Any binder for this site on the TonB C-terminal domain-containing protein of an unclassified Luteibacter faced a problem of mixed chemistry. The surface consisted mostly of loops, with a short stretch of helix, and its aromatic and aliphatic side chains lay among polar residues and backbone groups. Burying nonpolar surface is generally favorable, but burying polar groups is costly unless their lost hydrogen bonds to water are replaced.

The target sequence was: MSYKLIPSLASGQYQLAKAEHAFGAQPTFRVNPIYPASLAGKHLADVTIRVKAIINTDGAVIEVRDLDPASDEQRSMFVEACKNAIMHWSFSPLVVVTETDDGHGNVNQSRSLKAFSLDYTFIFSSAQGGPTVLAGQGDKDAFDSEPN

The starting design, a 93-residue minibinder, was: SESERTKELAELIFESAKQQGEKEVELAVSSYMLKQPDTIRELVKLLKEKLKKDGMKEKVILADNDKKIDPNSPEFKKYSPKIKEFHKELVSQ

This is the structural model for those sequences.
């Protein structure tokens, strides 16, 4: 499966068939995760969390998947911080338009709302100046609901 | 409820800003959300109240495609009058 990187802020474009056009899937609201308070004073090394946000046809985040799952209690606290923030995010709906030619000079359009996913990387740091969380956006895929 | 969800969101934004040591919170709102005014009005109001109690300030900006849109820029002029008017309302609060 090949896919196209969506612009850095999840503008809602993804890899399309030749007769398909898309718009929407832009972030309408985002907030950063909060550094877990119970861990903030421990001067931990930087922790990188990669997650996949699953967005439904209404533009609501319905699931956040840990992309590097591990059995580690401290790591799970950082993952939970990411989930708590991302579950409040919102996006405009992704609209895919498919054009078909009937061979008689008529062009028909069909519109569908599509679920999509976006990958995010968060770096939790408690070095100088106190706890911080940095966010970056990874590669994105366009797909119906559950690609895997 | 919608009101409870908005309160939770205001608290999350406030706690994140406090943890980061910020004195001014920049609330980036997309043009899509400016078309849904009641939820945004409530969020802006609740967040401003929380920030004021801690001596912090709120700044509401328009941001699309992760780019801040300067109200004095040519890009801002291209937005519909309805979006421009709502943005002005939020900033004046």
């Amino acid at each position: 499966m090949s896919y196209k990187l969506i612009p850095s802020l999840a503008s809602g474009q993804y890899q399309l068939a030749k007769a398909e056009h898309a718009f929407g899937a832009q972030p309408t609201f985002r907030v950063n995760p909060i550094y877990p308070a119970s861990l903030a004073g421990k001067h931990l090394a930087d922790v990188t969390i990669r997650v996949k946000a699953i967005i439904n046809t209404d533009g609501a985040v319905i699931e956040v998947r840990d992309l590097d799952p591990a059995s580690d209690e401290q790591r799970s606290m950082f993952v939970e911080a990411c989930k708590n923030a991302i579950m409040h995010w919102s996006f405009s709906p992704l609209v895919v338009v498919t054009e078909t030619d009937d061979g008689h000079g008529n062009v028909n359009q069909s519109r569908s709302l599509k679920a999509f996913s976006l990958d995010y990387t968060f770096i939790f740091s408690s070095a100088q100046g106190g706890p911080t969380v940095l966010a970056g956006q990874g590669d994105k895929d366009a797909f119906d609901s559950e690609p895997n | 409820s919608e009101s409870e969800r908005t309160k939770e969101l205001a608290e999350l934004i406030f706690e994140s800003a406090k943890q980061q040591g910020e004195k001014e919170v920049e609330l980036a709102v997309s043009s899509y959300m400016l078309k849904q005014p009641d939820t945004i009005r409530e969020l802006v109001k609740l967040l401003k109240e929380k920030l004021k109690k801690d001596g912090m300030k709120e700044k509401v900006i328009l941001a699309d495609n992760d780019k801040k849109i300067d109200p004095n820029s040519p890009e801002f002029k291209k937005y519909s009058p309805k979006i421009k008017e709502f943005h002005k309302e939020l900033v004046s609060q």

This design could not be placed on the target with confidence. Each trial applied script-chosen substitutions to the current lead, the best design up to that point. All structures and outcomes were computed predictions, and none was measured at the bench.

## Trial 1: M33F and L62N

The substitutions M33F, in the binder's second helix, and L62N, in its second strand, ranked worse than the start. One added an aromatic ring and the other exchanged a hydrophobic side chain for an amide. Neither design had a reliable placement, so contacts could not explain the difference.

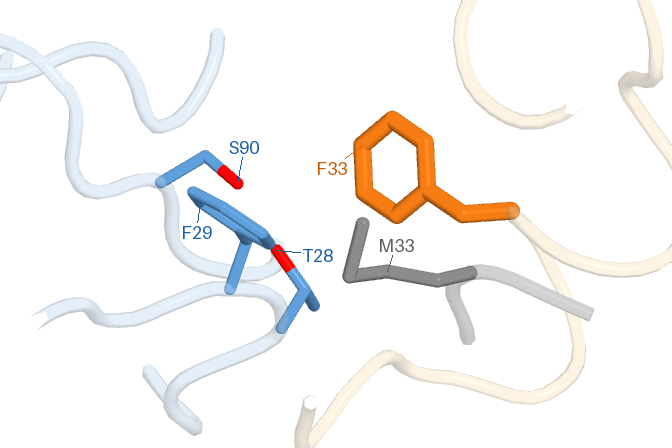
The M33F substitution is shown with the old side chain in gray, the new one in orange, and target Thr28, Phe29 and Ser90 in blue. Here and below, any dashes link polar atoms that lie close in one sampled model; a bond that most other predictions lack is treated as absent in the text.

## Trial 2: L9A and S16N

With L9A and S16N, both in the first helix, predicted binding was greatly improved, and the variant became the current lead. A defined interface appeared, in which binder Ala9 rested against target Phe29 and binder Asn16 hydrogen-bonded to the backbone of target Asn32. A methyl group may have fitted against the ring where leucine was too bulky, while the amide suited a polar loop backbone. This trial did not separate the two effects.

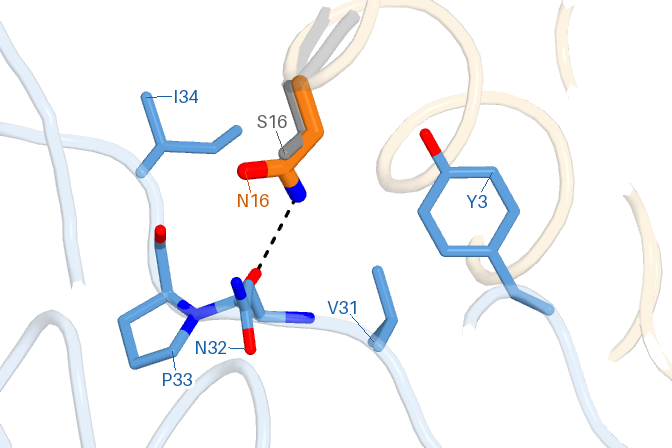
The S16N substitution is shown with target Val31, Asn32, Pro33 and Ile34.

## Trial 3: A28D

A28D, in the first strand, ranked far worse than the current lead. Binder Ala28 had made no consistent target contact, yet the variant lost its defined placement. The cost was perhaps indirect, with the new charge disturbing the binder's own structure.

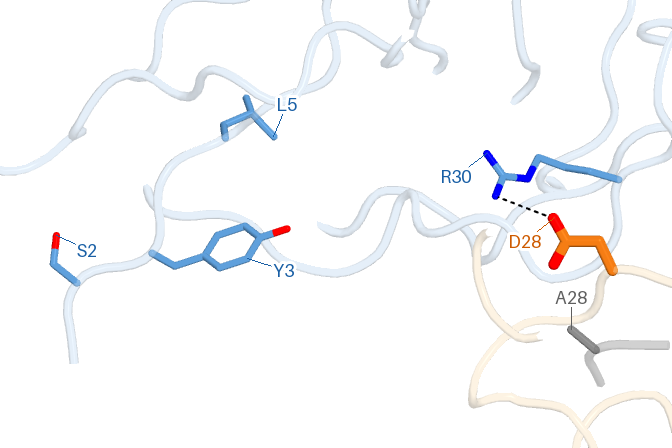
The A28D substitution is shown with target Ser2, Tyr3, Leu5 and Arg30.

## Trial 4: L12F and D66Y

Combining L12F in the first helix with D66Y in a loop sharply reduced predicted binding. Binder Leu12 had lain against target Val31 and His88, and binder Asp66 had formed a salt bridge with target Arg30. The variant could not be reliably positioned. Crowding by phenylalanine, loss of the negative charge, or both could have been responsible.

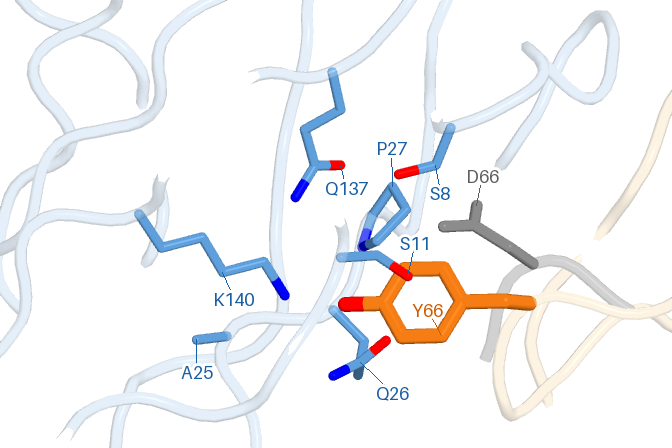
The D66Y substitution is shown on the earlier design's pose, with target Ala25, Gln26, Pro27 and Lys140.

## Trial 5: A17M

The first-helix substitution A17M ranked far worse. Binder Ala17 had no persistent partner on the target, and with methionine the arrangement of the complex became uncertain. No lost side-chain contact accounted for this, although the longer residue may have lacked room.

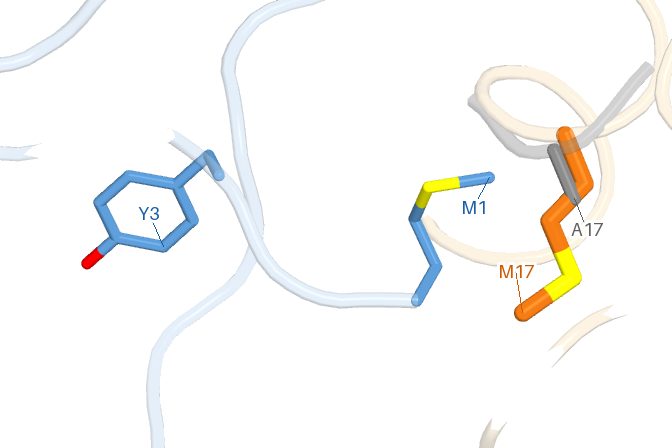
The A17M substitution is shown with target Met1 and Tyr3.

## Trial 6: N16S and Y32F

N16S in the first helix and Y32F in the second left predicted binding essentially unchanged, and the current lead was kept. Binder Ser16 only grazed target Asn32 and Ile34, without asparagine's backbone hydrogen bond. Binder Phe32 met target Thr28, Ser92 and Pro93 just as tyrosine had. Unless the effects cancelled, both that hydrogen bond and the tyrosine hydroxyl were dispensable, which hinted that L9A had mattered more in trial 2.

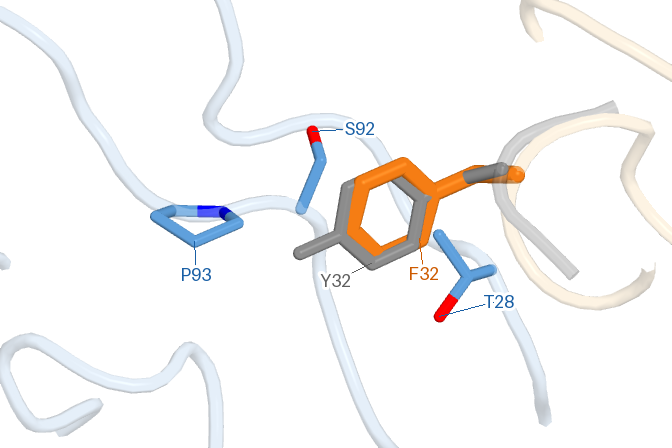
The Y32F substitution is shown with target Thr28, Ser92 and Pro93.

## Trial 7: I13N and I40V

A variant carrying I13N in the first helix and I40V in the third ranked far worse. Binder Ile13 had contacted target Phe29 and Val31, whereas binder Ile40 had no regular interface role. No dependable complex was predicted afterwards. An amide facing hydrophobic side chains was a plausible cause, but the smaller valine might also have loosened the binder's fold.

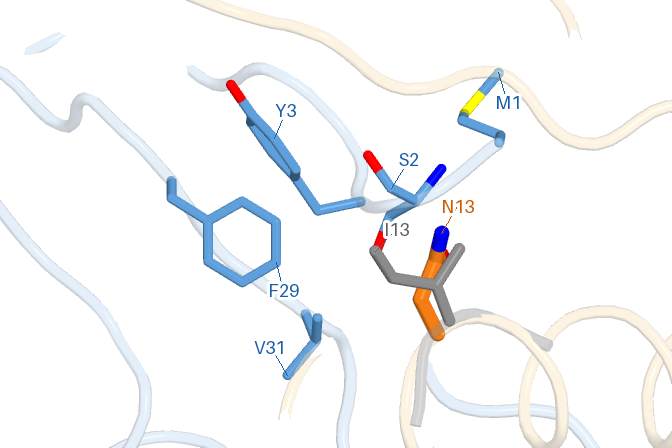
The I13N substitution is shown with target Tyr3, Phe29 and Val31.

## Trial 8: I13M and Q19Y

After I13M and Q19Y, both in the first helix, predicted binding was greatly reduced. Binder Gln19 had hydrogen-bonded to the backbone of target Tyr35 and leaned against that residue and target Pro131. The variant had no well-defined placement. Tyrosine may have been unable to reproduce the amide's geometry, or flexible methionine may have fitted target Phe29 and Val31 less well than isoleucine.

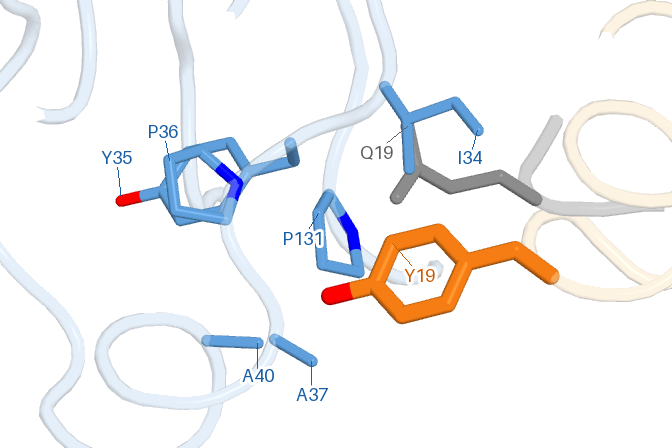
The Q19Y substitution is shown with target Ile34, Tyr35, Pro36 and Pro131.

## Trial 9: M33H

M33H, in the second helix, ranked worse. Binder Met33 had rested on target Thr28, whereas histidine hydrogen-bonded to that residue's backbone, and the binder shifted. The new bond apparently did not repay the loss of nonpolar contact or the change in position.

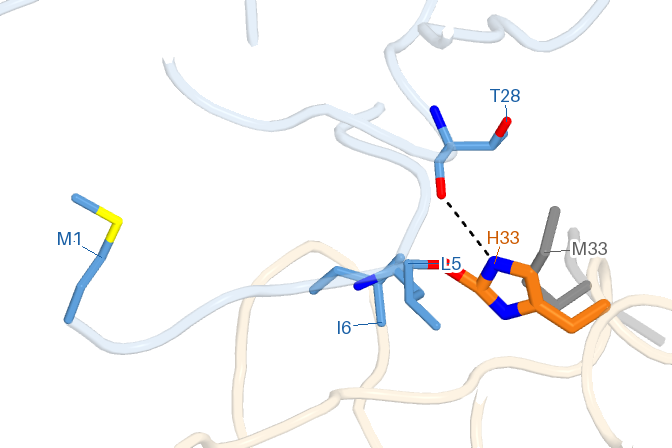
The M33H substitution is shown with target Met1, Leu5, Ile6 and Thr28.

## Trial 10: E22I and Y32N

Pairing E22I in a loop with Y32N in the second helix brought a large reduction in predicted binding. Binder Glu22 had lacked a stable target contact, while binder Tyr32 had covered target Thr28, Ser92 and Pro93. The variant's position was unresolved. Since phenylalanine had been tolerated, loss of the ring was a reasonable explanation, although E22I could not be excluded.

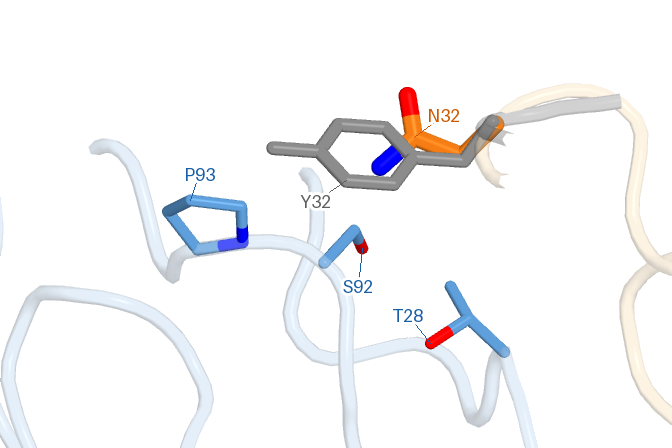
The Y32N substitution is shown with target Thr28, Ser92 and Pro93.

## Trial 11: M33I

With M33I, the design ranked about level with the current lead, which was retained. Isoleucine did not maintain methionine's contact with target Thr28, and the binder moved. That contact therefore seemed to contribute little, suggesting that histidine's penalty had owed more to its polarity or the particular shift it caused.

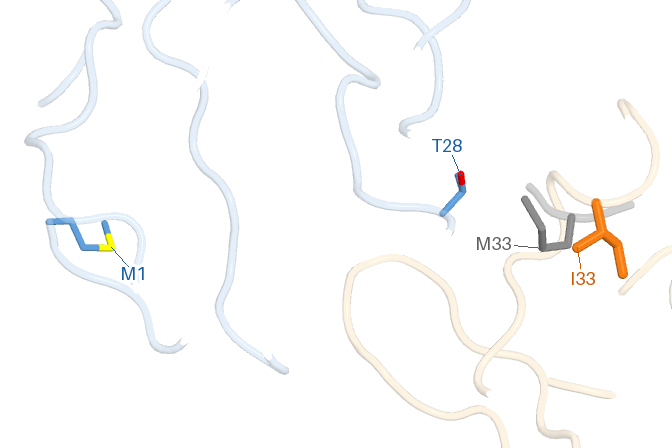
The M33I substitution is shown with target Met1 and Thr28.

## Trial 12: L12M and A63L

L12M in the first helix and A63L in the second strand together ranked far worse. Binder Leu12 had touched target Val31 and His88, binder Ala63 had no lasting target contact, and the variant yielded no trustworthy placement. Leucine's branched shape may have mattered, but as in trial 4, a second substitution confounded that reading.

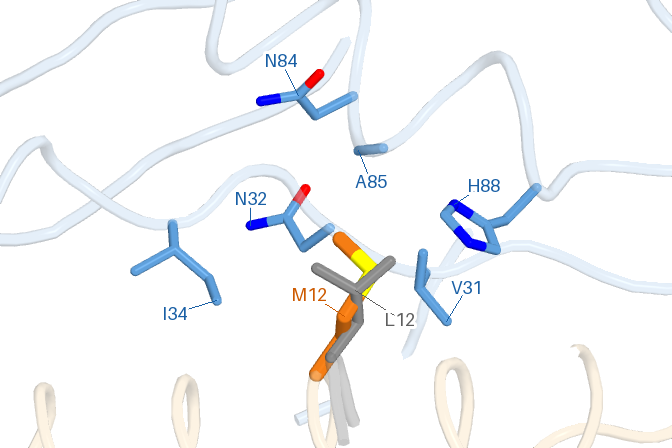
The L12M substitution is shown with target Val31, Asn84, Ala85 and His88.

## Trial 13: A17F

A17F, in the first helix, strongly reduced predicted binding. As with methionine, replacing an alanine that had no steady role at the interface left the complex poorly defined. The two single substitutions together suggested that binder position 17 had little space for a large side chain.

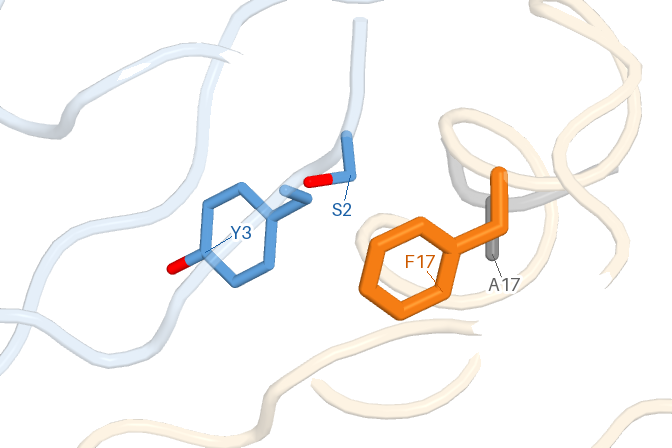
The A17F substitution is shown with target Ser2 and Tyr3.

## Trial 14: A28P and M33F

The combination of A28P in the first strand and M33F in the second helix ranked far better and became the current lead. Binder Phe33 kept methionine's contact with target Thr28 and also reached target Phe29. Binder Pro28, like alanine, made no consistent target contact. Added aromatic packing offered one explanation and a stiffer backbone another, and neither was isolated. M33F had also been part of the poorer variant in trial 1, so any benefit probably depended on the surrounding sequence.

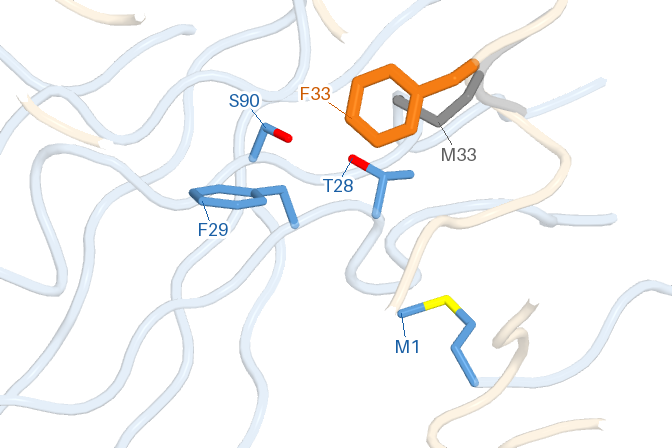
The M33F substitution is shown with target Met1, Thr28, Phe29 and Ser90.

## Trial 15: I13L

I13L, in the first helix, improved predicted binding and was carried forward. Leucine met the same target residues as isoleucine, Phe29 and Val31. Elsewhere, binder Asn16 gained packing against target Asn32, and binder Leu27 against target Phe29. Moving the branch point preserved the hydrophobic character and may have let the neighboring surfaces settle closer.

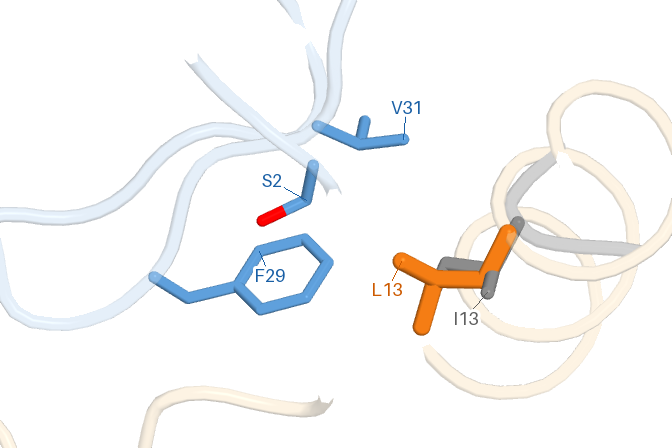
The I13L substitution is shown with target Ser2, Phe29 and Val31.

## Trial 16: Q20R and Y32A

With Q20R in the first helix and Y32A in the second, the design ranked far worse. Binder Gln20 had hydrogen-bonded to the backbone of target Pro131, whereas arginine only brushed target Asn32, Pro131, Thr132 and Val133. Binder Ala32 scarcely reached target Thr28 and lost tyrosine's contacts with target Ser92 and Pro93. Either loss could have contributed.

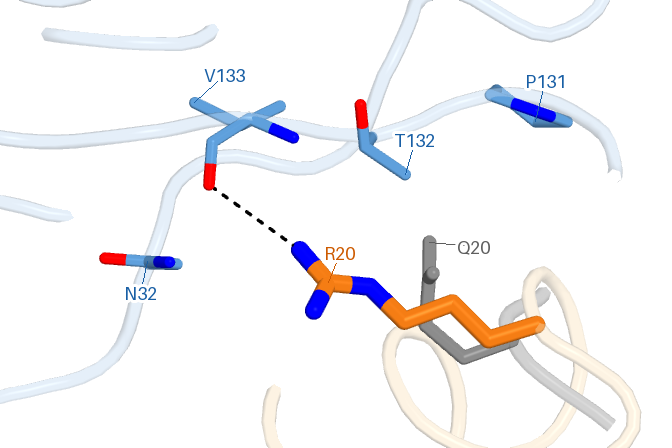
The Q20R substitution is shown with target Asn32, Pro131, Thr132 and Val133.

## The resulting interface

The best design came from trial 15 and carried L9A, I13L, S16N, A28P and M33F. It ranked far better than the start, and its interface was predicted with confidence.

Its sequence was: SESERTKEAAELLFENAKQQGEKEVELPVSSYFLKQPDTIRELVKLLKEKLKKDGMKEKVILADNDKKIDPNSPEFKKYSPKIKEFHKELVSQ

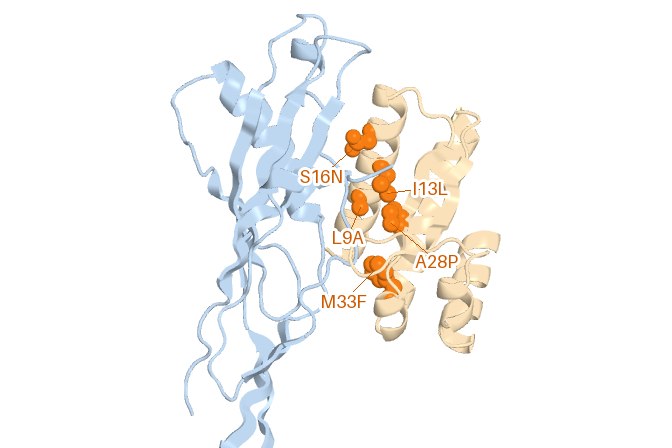
The final complex is shown with the target in pale blue, the binder in pale orange, and the side chains that differ from the start as orange spheres.

The predictions favored a hydrophobic cluster around target Phe29, formed by binder Ala9, Leu13, Leu27, Phe33 and Leu43, with binder Leu12 and Leu13 covering target Val31. The preferred binder had a small side chain at position 9 and leucines at 12 and 13. It also had tyrosine or phenylalanine at 32, against target Thr28, Ser92 and Pro93, and phenylalanine at 33 in combination with proline at 28.

Polar contacts completed the modelled interface. Binder Asn16, Gln19 and Gln20 hydrogen-bonded to the target backbone at Asn32, Tyr35 and Pro131, respectively, although serine appeared acceptable at 16. Binder Asp66 paired with target Arg30. Binder Arg5 and Glu8, which were never varied, engaged the target helix around His88.

The predictions disfavored bulky residues at binder position 17, aspartate at 28 and histidine at 33. On the weaker evidence of paired substitutions, they also argued against a polar residue at 13, removal of the ring at 32, and replacement of binder Leu12, Gln19, Gln20 or Asp66. Overall, they favored closely fitted nonpolar side chains over target Phe29 and Val31, supported by an aromatic ring at target Pro93 and amides directed toward the loop backbone.